# Exploring substitutions in a minibinder against a Bordetella DUF3806 protein

The target is a DUF3806 domain-containing protein from Bordetella.

Target sequence: MDPKIEALSPAEQQLLDDQFAHADELVQSHTRKPLDGSHEDLVALQRLLDTKTIEPEAQYTLESLGVAFGRVFTKQFPAYHWCMVEDEFGRDPAVQYKQTSLLVFPSQMLLKRVEERTPFTVPGLYEEMRIQLDDIRNEHFPGE

Starting binder: MIKKKKKIVTIDVPDPKLKAKVIYFLRRSSIIPFSPGEISFTVPGASEKELDELLKIIEEILK

Predicted starting complex, target first:
């Protein structure tokens, strides 16, 4: 069964806002500059991760950094928007291209890579995500 | 059947229960699943070796 793609409820929007605020607090404690959704946020997130003060098991914090990461993308590319994706395994926030089945899960992207100790940079991961989303969009949704 | 093109992997998964398992597994990898009977995805920043390792895990799920 394919997952359900649904709009955020007001409570779910508030939850994402709270996660963004959590990420913003942490970044400000290290950089003294707030997140504003610009590309500079990617550098700020990278600097925070470079401090090694965030435990790999800190799931809520790492998901919150992923929400901030995803917000940079949706601000740059308004054709992508936040949604909820639900199946028998759970309900998670995602970013959807228009009303297609093209999805990415930014809240999981940083968490997974930190958990698994996969080498990456936040700006590099963002650029790879942008390129690969463009490639799969052009292949599978060329008229959208 | 598994196809690769420009780091885009496409998998035929006609069994809807197995499809749901593969989508759930891929969700944590920042995947883009879609199409009836089929999943297409990429993993941002993954090397070809990392992608091949991921495909081995998916093949185990599909057994």
């Amino acid at each position: 069964m394919d997952p359900k793609i649904e709009a955020l409820s007001p409570a779910e929007q508030q939850l994402l806002d709270d996660q963004f605020a959590h990420a913003d607090e942490l970044v400000q404690s290290h950089t003294r500059k707030p997140l504003d959704g610009s590309h500079e946020d990617l550098v700020a997130l990278q600097r925070l991760l470079d401090t090694k003060t965030i435990e790999p098991e800190a799931q809520y914090t790492l998901e919150s950094l992923g929400v901030a990461f995803g917000r940079v993308f949706t601000k740059q590319f308004p054709a992508y928007h936040w949604c909820m994706v639900e199946d028998e395994f759970g309900r998670d926030p995602a970013v959807q291209y228009k009303q297609t089945s093209l999805l990415v899960f930014p809240s999981q992207m940083l968490l997974k890579r930190v958990e698994e100790r996969t080498p990456f940079t936040v700006p590099g991961l963002y650029e790879e995500m942008r390129i690969q989303l463009d490639d799969i969009r052009n292949e599978h949704f060329p008229g959208e | 059947m598994i196809k690769k093109k420009k780091k885009i992997v496409t998998i035929d998964v006609p069994d809807p229960k197995l499809k749901a398992k593969v989508i759930y597994f891929l969700r944590r990898s920042s995947i883009i699943p879609f199409s009836p009977g089929e999943i297409s995805f990429t993993v941002p920043g993954a090397s070809e070796k990392e992608l091949d390792e991921l495909l081995k895990i998916i093949e185990e799920i599909l057994k």

Every structure here, and every gain, loss or tie in binding, is a computational estimate rather than a measurement.

## 1. p.Pro16Tyr and p.Val43Leu

Binder Pro16 lies in the first helix and Val43 in a loop; neither has known contacts, because the starting design cannot be placed reliably on the target. For this binder, the pair is predicted to hinder binding. The variant's placement is also uncertain, leaving the decline unexplained.

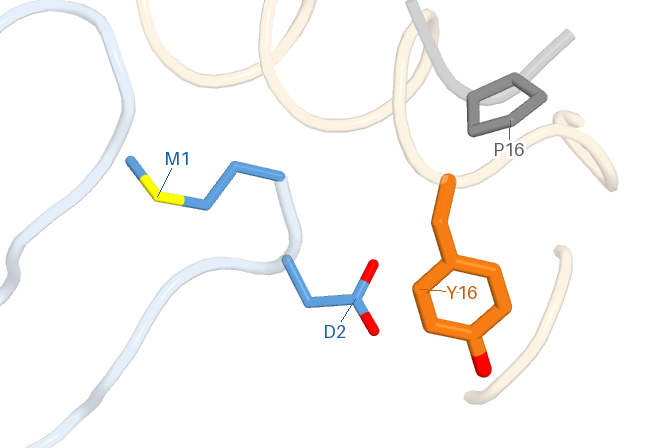
Close-up of p.Pro16Tyr near target Met1 and Asp2, with the old side chain gray, the new one orange and target residues blue. Only one of the repeated predictions is pictured each time, with dashes for its possible hydrogen bonds; the description keeps to bonds found in a majority of the models.

## 2. p.Thr10Ser and p.Arg28Lys

These conservative substitutions shrink binder Thr10, in the second strand, and keep the positive charge of Arg28, in the first helix. My guess from the modelling is that they leave binding about unchanged. There is still no dependable interface to interpret.

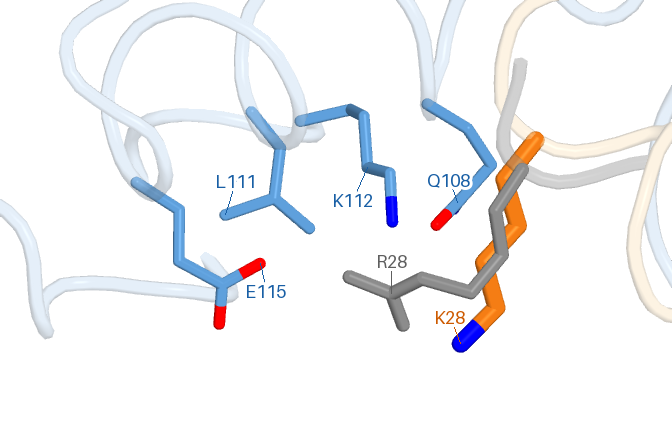
p.Arg28Lys with target Gln108, Leu111, Lys112 and Glu115.

## 3. p.Ile23Val

This trims a methyl group from binder Ile23, in the first helix. With it, the binder is predicted to hold the target about as firmly. Its position remains unresolved, and the starting design stays the running best.

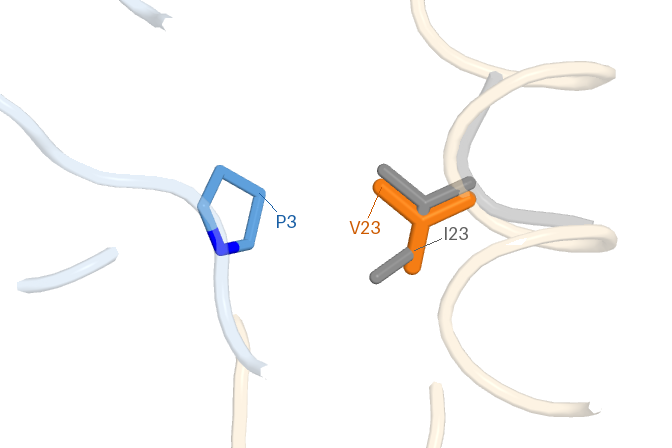
p.Ile23Val with target Pro3.

## 4. p.Ala20Trp and p.Ile32Trp

Bulky rings replace binder Ala20, in the first helix, and Ile32, in the third strand. Regarding the target, this variant is a worse predicted binder than the running best. Crowding is conceivable, but the docking is too uncertain to implicate either tryptophan.

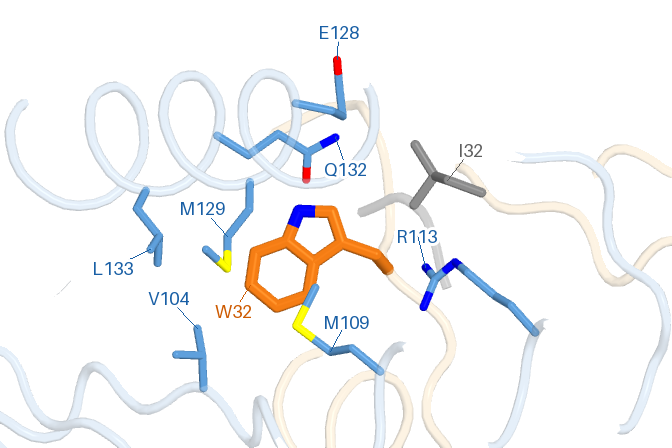
p.Ile32Trp with target Val104, Met109, Arg113, Met129 and Gln132, the old binder overlaid on the new pose.

## 5. p.Thr10Glu and p.Gly45Ser

Binder Thr10 gives way to an acid, and the flexible loop residue Gly45 gains a side chain. Predicted engagement of the target wanes. Again, no trustworthy contacts emerge to say why.

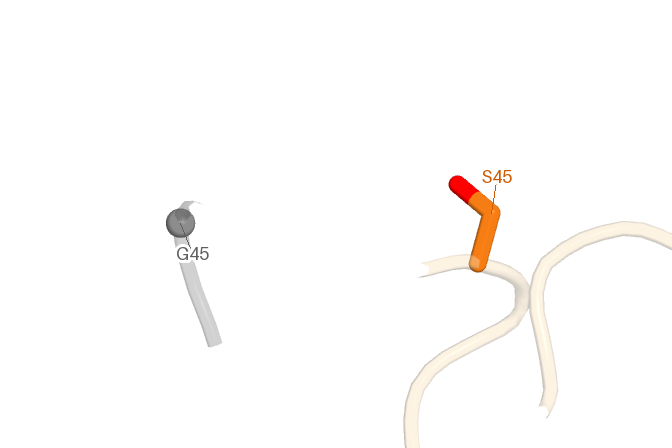
p.Gly45Ser, with the old binder overlaid on the new pose and no target residue near enough to draw.

## 6. p.Phe41Ile

Binder Phe41, in the fourth strand, trades its ring for a branched chain. For this binder, the substitution is computed to be roughly binding-neutral. Ile41 makes no lasting contact with the target, which may explain the indifference.

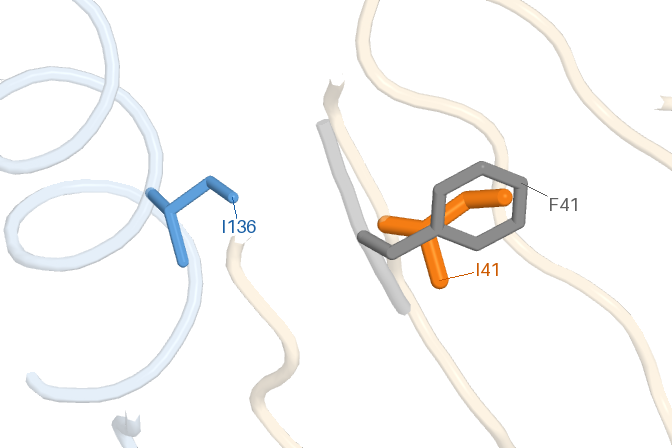
p.Phe41Ile with target Ile136.

## 7. p.Arg28Pro and p.Thr42Ser

Neither binder Arg28 nor Thr42, in the fourth strand, has an established partner. My guess from the modelling is that this pair strengthens binding, and it becomes the running best.

Pro28 rests against target Lys112, while Ser42 touches and hydrogen-bonds to target Gln132. Removing a positive charge beside Lys112 may relieve repulsion, which would fit the earlier tie with lysine at 28. Neither substitution is tested alone, however.

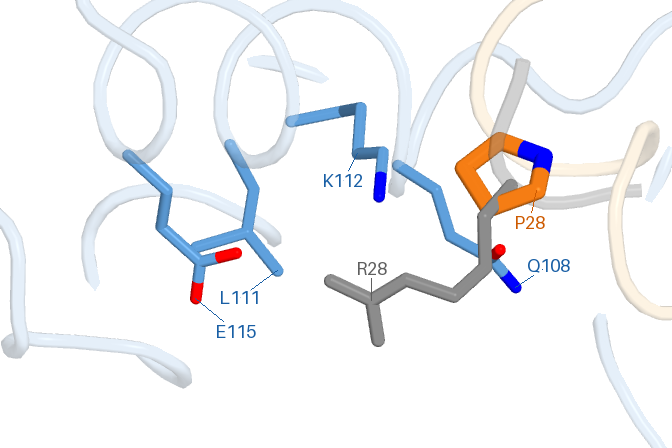
p.Arg28Pro with target Gln108, Leu111, Lys112 and Glu115.

## 8. p.Arg27Lys and p.Phe34Gln

Binder Arg27, in the first helix, forms salt bridges with target Asp87 and Asp92 and leans on Phe105. Binder Phe34, in the third strand, contacts target Pro3, Ser101 and Leu103, its backbone hydrogen-bonding to Ser101. With these substitutions, the binder is predicted to hold the target less firmly.

Lys27 keeps the arginine's partners, whereas Gln34 loses target Leu103. A polar side chain at this hydrophobic spot is the likelier cause.

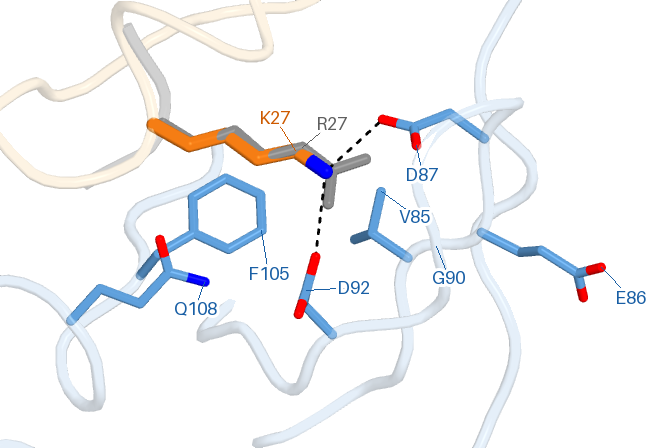
p.Arg27Lys with target Asp87, Asp92 and Phe105.

## 9. p.Phe34Ile

Binder Phe34, lying against target Pro3, Ser101 and Leu103, now changes alone. Regarding the target, this variant is a better predicted binder than the running best, and replaces it.

Ile34 retains those contacts and the backbone hydrogen bonds, and adds target Asp2; binder Pro28 also reaches target Gln108. Isoleucine probably suits the site because it favors strands yet still reaches Leu103.

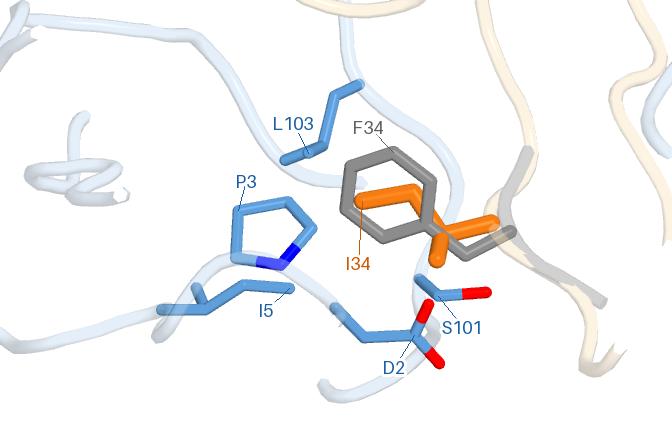
p.Phe34Ile with target Asp2, Pro3, Ser101 and Leu103.

## 10. p.Lys19Phe and p.Ala20Ser

In the binder's first helix, Lys19 forms a salt bridge with target Asp2, and Ala20 grazes target Met1, Asp87, Glu88 and Phe89. Predicted engagement of the target wanes sharply.

Phe19 finds no stable partner, and binder Ile34 loses target Asp2. Ser20 hydrogen-bonds to the backbone of target Met1, apparently too little to compensate. The missing salt bridge is a plausible cause, though it is not isolated.

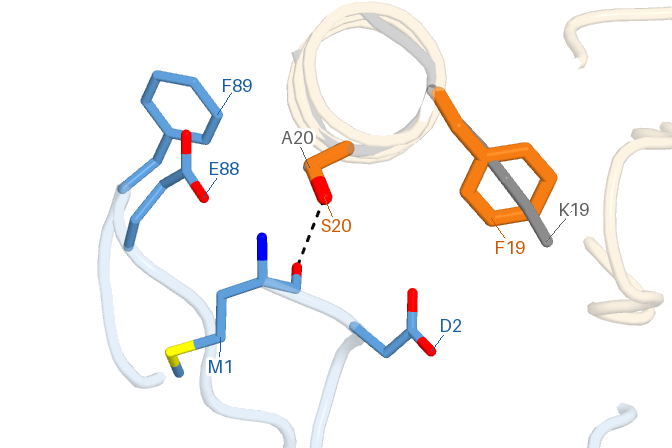
p.Ala20Ser and p.Lys19Phe with target Met1, Asp2, Glu88 and Phe89.

## 11. p.Lys21Ser, p.Ile31Met and p.Ile34Val

Binder Lys21, in the first helix, lies against target Phe89. In the third strand, Ile31 nestles among target Val104, Met129, Gln132, Leu133 and Ile136, while Ile34 covers target Asp2, Pro3, Ser101 and Leu103. For this binder, the trio is predicted to hinder binding severely.

Ser21 only brushes target Phe89, Met31 loses target Ile136, and Val34 keeps just its backbone hydrogen bonds. Thinner packing at several sites probably adds up.

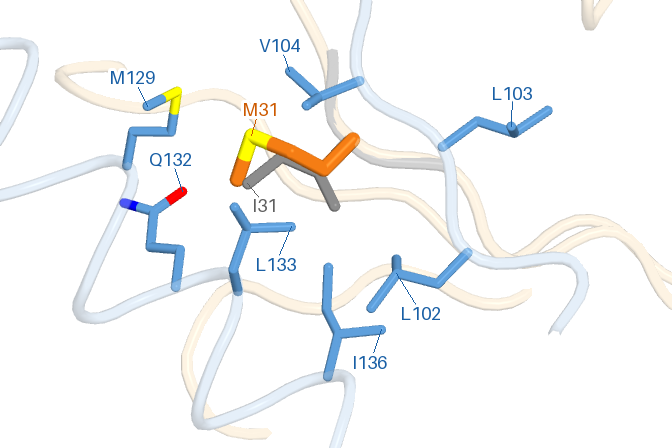
p.Ile31Met with target Val104, Met129, Gln132, Leu133 and Ile136.

## 12. p.Pro36Arg

Binder Pro36 sits in a loop, with no persistent target contact. My guess from the modelling is that arginine here weakens binding greatly.

Arg36 finds no partner either, and a backbone hydrogen bond between binder Pro16 and target Met1 disappears. The contacts hardly explain so large a drop; proline may shape the turn after the third strand.

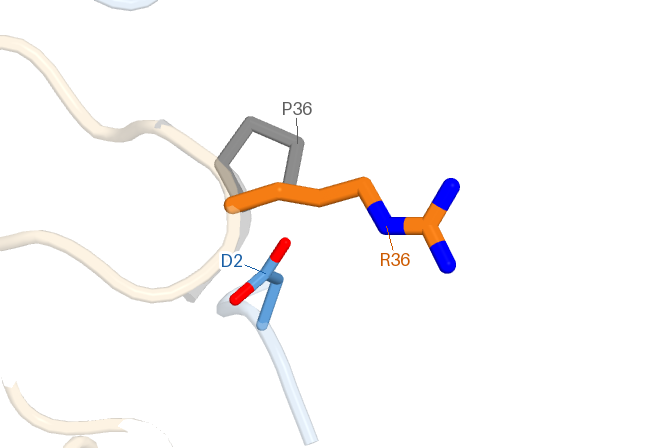
p.Pro36Arg with target Asp2.

## 13. p.Arg27Lys, p.Ser29Trp and p.Ile31Val

Binder Arg27 pairs with target Asp87 and Asp92, Ser29 in the first helix makes only a backbone hydrogen bond to target Arg113, and Ile31 fills the largely hydrophobic patch around target Val104. With these substitutions, the binder is predicted to hold the target more firmly, and all three carry forward.

Trp29 keeps the hydrogen bond and spreads across target Lys112, Arg113, Glu116 and Thr118. Lys27 preserves the salt bridges, while Val31 touches only target Val104, Leu133 and Ile136. Several hydrogen bonds elsewhere come or go. The broad tryptophan ring, well suited to lying along long charged side chains, is the likeliest contributor, though untested alone.

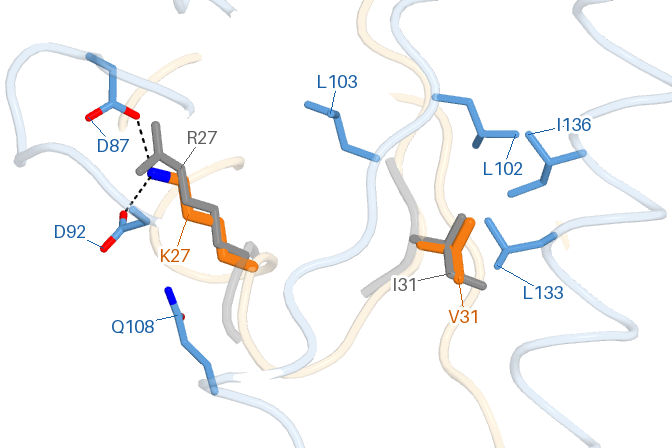
p.Ile31Val and p.Arg27Lys with target Asp87, Asp92, Leu133 and Ile136.

## 14. p.Pro33Ala and p.Ser35Leu

In the binder's third strand, Pro33 touches target Leu102, Ile136, His140 and Phe141, while Ser35 has no regular partner. Regarding the target, this variant is a far better predicted binder than the running best, and takes its place.

Ala33 retains only target Phe141, but Leu35 settles against target His140 and Phe141. Binder Ser40 regains a hydrogen bond to target His140, and Val31 exchanges target Ile136 for Gln132. Leucine plausibly covers the two rings while removing proline relaxes the strand; their shares cannot be separated.

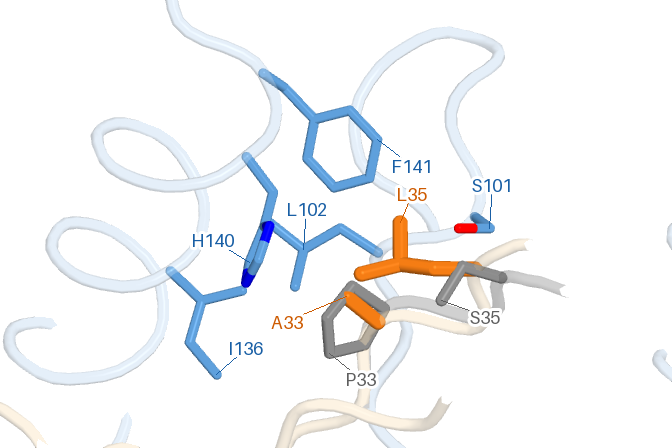
p.Pro33Ala and p.Ser35Leu with target Leu102, Ile136, His140 and Phe141.

## 15. p.Lys5Glu, p.Ala20Val and p.Tyr24Ala

Binder Lys5, in the first strand, forms a salt bridge with target Glu139. In the first helix, Ala20 skims target Glu88 and Phe89, and Tyr24 rests on that phenylalanine. Predicted engagement of the target persists essentially unchanged, so the running best stays.

Glu5 loses the bridge, Val20 meets target Asp87 and Phe89, and Ala24 still touches Phe89. Gains may offset losses, or these positions may matter little.

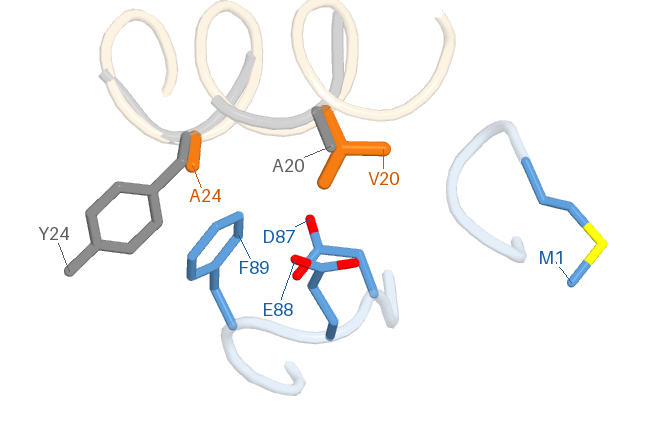
p.Ala20Val and p.Tyr24Ala with target Met1, Asp87, Glu88 and Phe89.

## 16. p.Lys5Asn, p.Ile8Gln and p.Val31Ile

Binder Lys5 pairs with target Glu139; Ile8, in the second strand, contacts target Asp135, Ile136 and Glu139; and Val31 touches target Val104, Gln132 and Leu133. For this binder, the set is computed to be roughly binding-neutral and is not kept.

Asn5 has no partner, Gln8 keeps target Ile136 and hydrogen-bonds to His140, and Ile31 adds target Met129 and Ile136. A second tie without Lys5 suggests its salt bridge is dispensable.

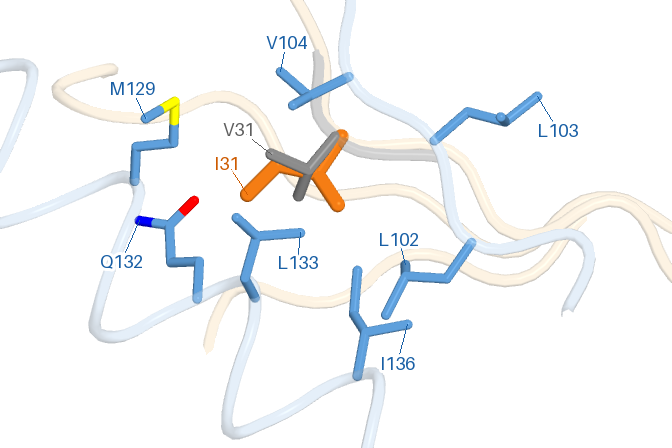
p.Val31Ile with target Val104, Met129, Gln132, Leu133 and Ile136.

## 17. p.Thr10Asp and p.Ala20Leu

Binder Thr10 makes glancing contact with target His140, as Ala20 does with target Glu88 and Phe89. My guess from the modelling is that this pair leaves binding about unchanged, so the running best stands.

Leu20 fits against target Pro3, Asp87, Glu88 and Phe89, but Asp10 brings a negative charge near target Glu139. Repulsion may cancel the extra packing.

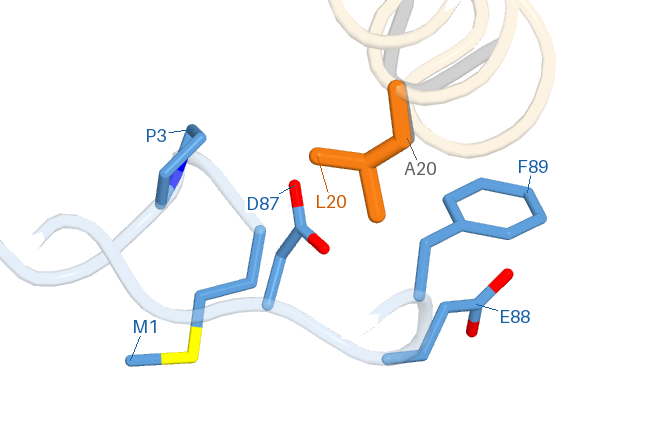
p.Ala20Leu with target Met1, Pro3, Asp87, Glu88 and Phe89.

## What the target wants from a binder

The best design overall is variant 14, carrying p.Arg27Lys, p.Arg28Pro, p.Ser29Trp, p.Ile31Val, p.Pro33Ala, p.Phe34Ile, p.Ser35Leu and p.Thr42Ser. It has a confidently modelled interface and far better predicted binding than the start.

Final binder: MIKKKKKIVTIDVPDPKLKAKVIYFLKPWSVIAILPGEISFSVPGASEKELDELLKIIEEILK

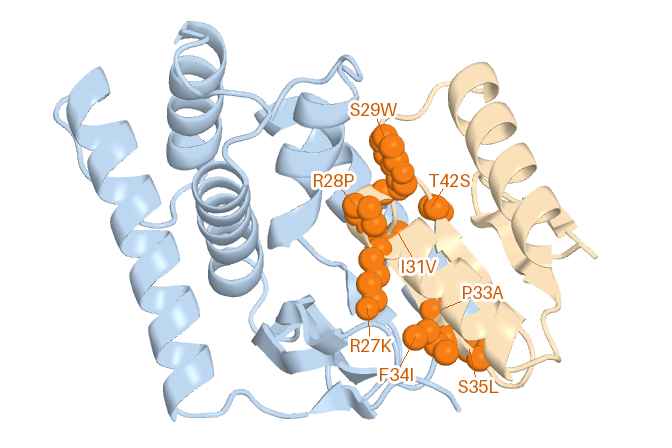
The whole final complex, with the target pale blue, the binder pale orange and side chains that differ from the start as orange spheres.

The predictions favor a binder strand whose backbone, at positions 32 and 34, pairs with target Leu103 and Ser101. Its side chains are best kept hydrophobic: valine or isoleucine at 31 against target Val104 and Leu133, isoleucine at 34 by target Pro3, and alanine at 33 together with leucine at 35 by target His140 and Phe141.

Along the binder's helix, they favor positive charges at 19 for target Asp2 and at 27 for target Asp87 and Asp92, followed by proline at 28 and tryptophan at 29 against target Lys112 and its neighbors. Serines at binder positions 40 and 42 meet target His140 and Gln132. Position 5 appears tolerant, and extra packing at 20 brings no net gain in the combinations tried.

The clearest thing to avoid is replacing binder Pro36 with arginine. On evidence from combined substitutions, the predictions also disfavor losing binder Lys19, shrinking Lys21, or putting glutamine or valine at 34.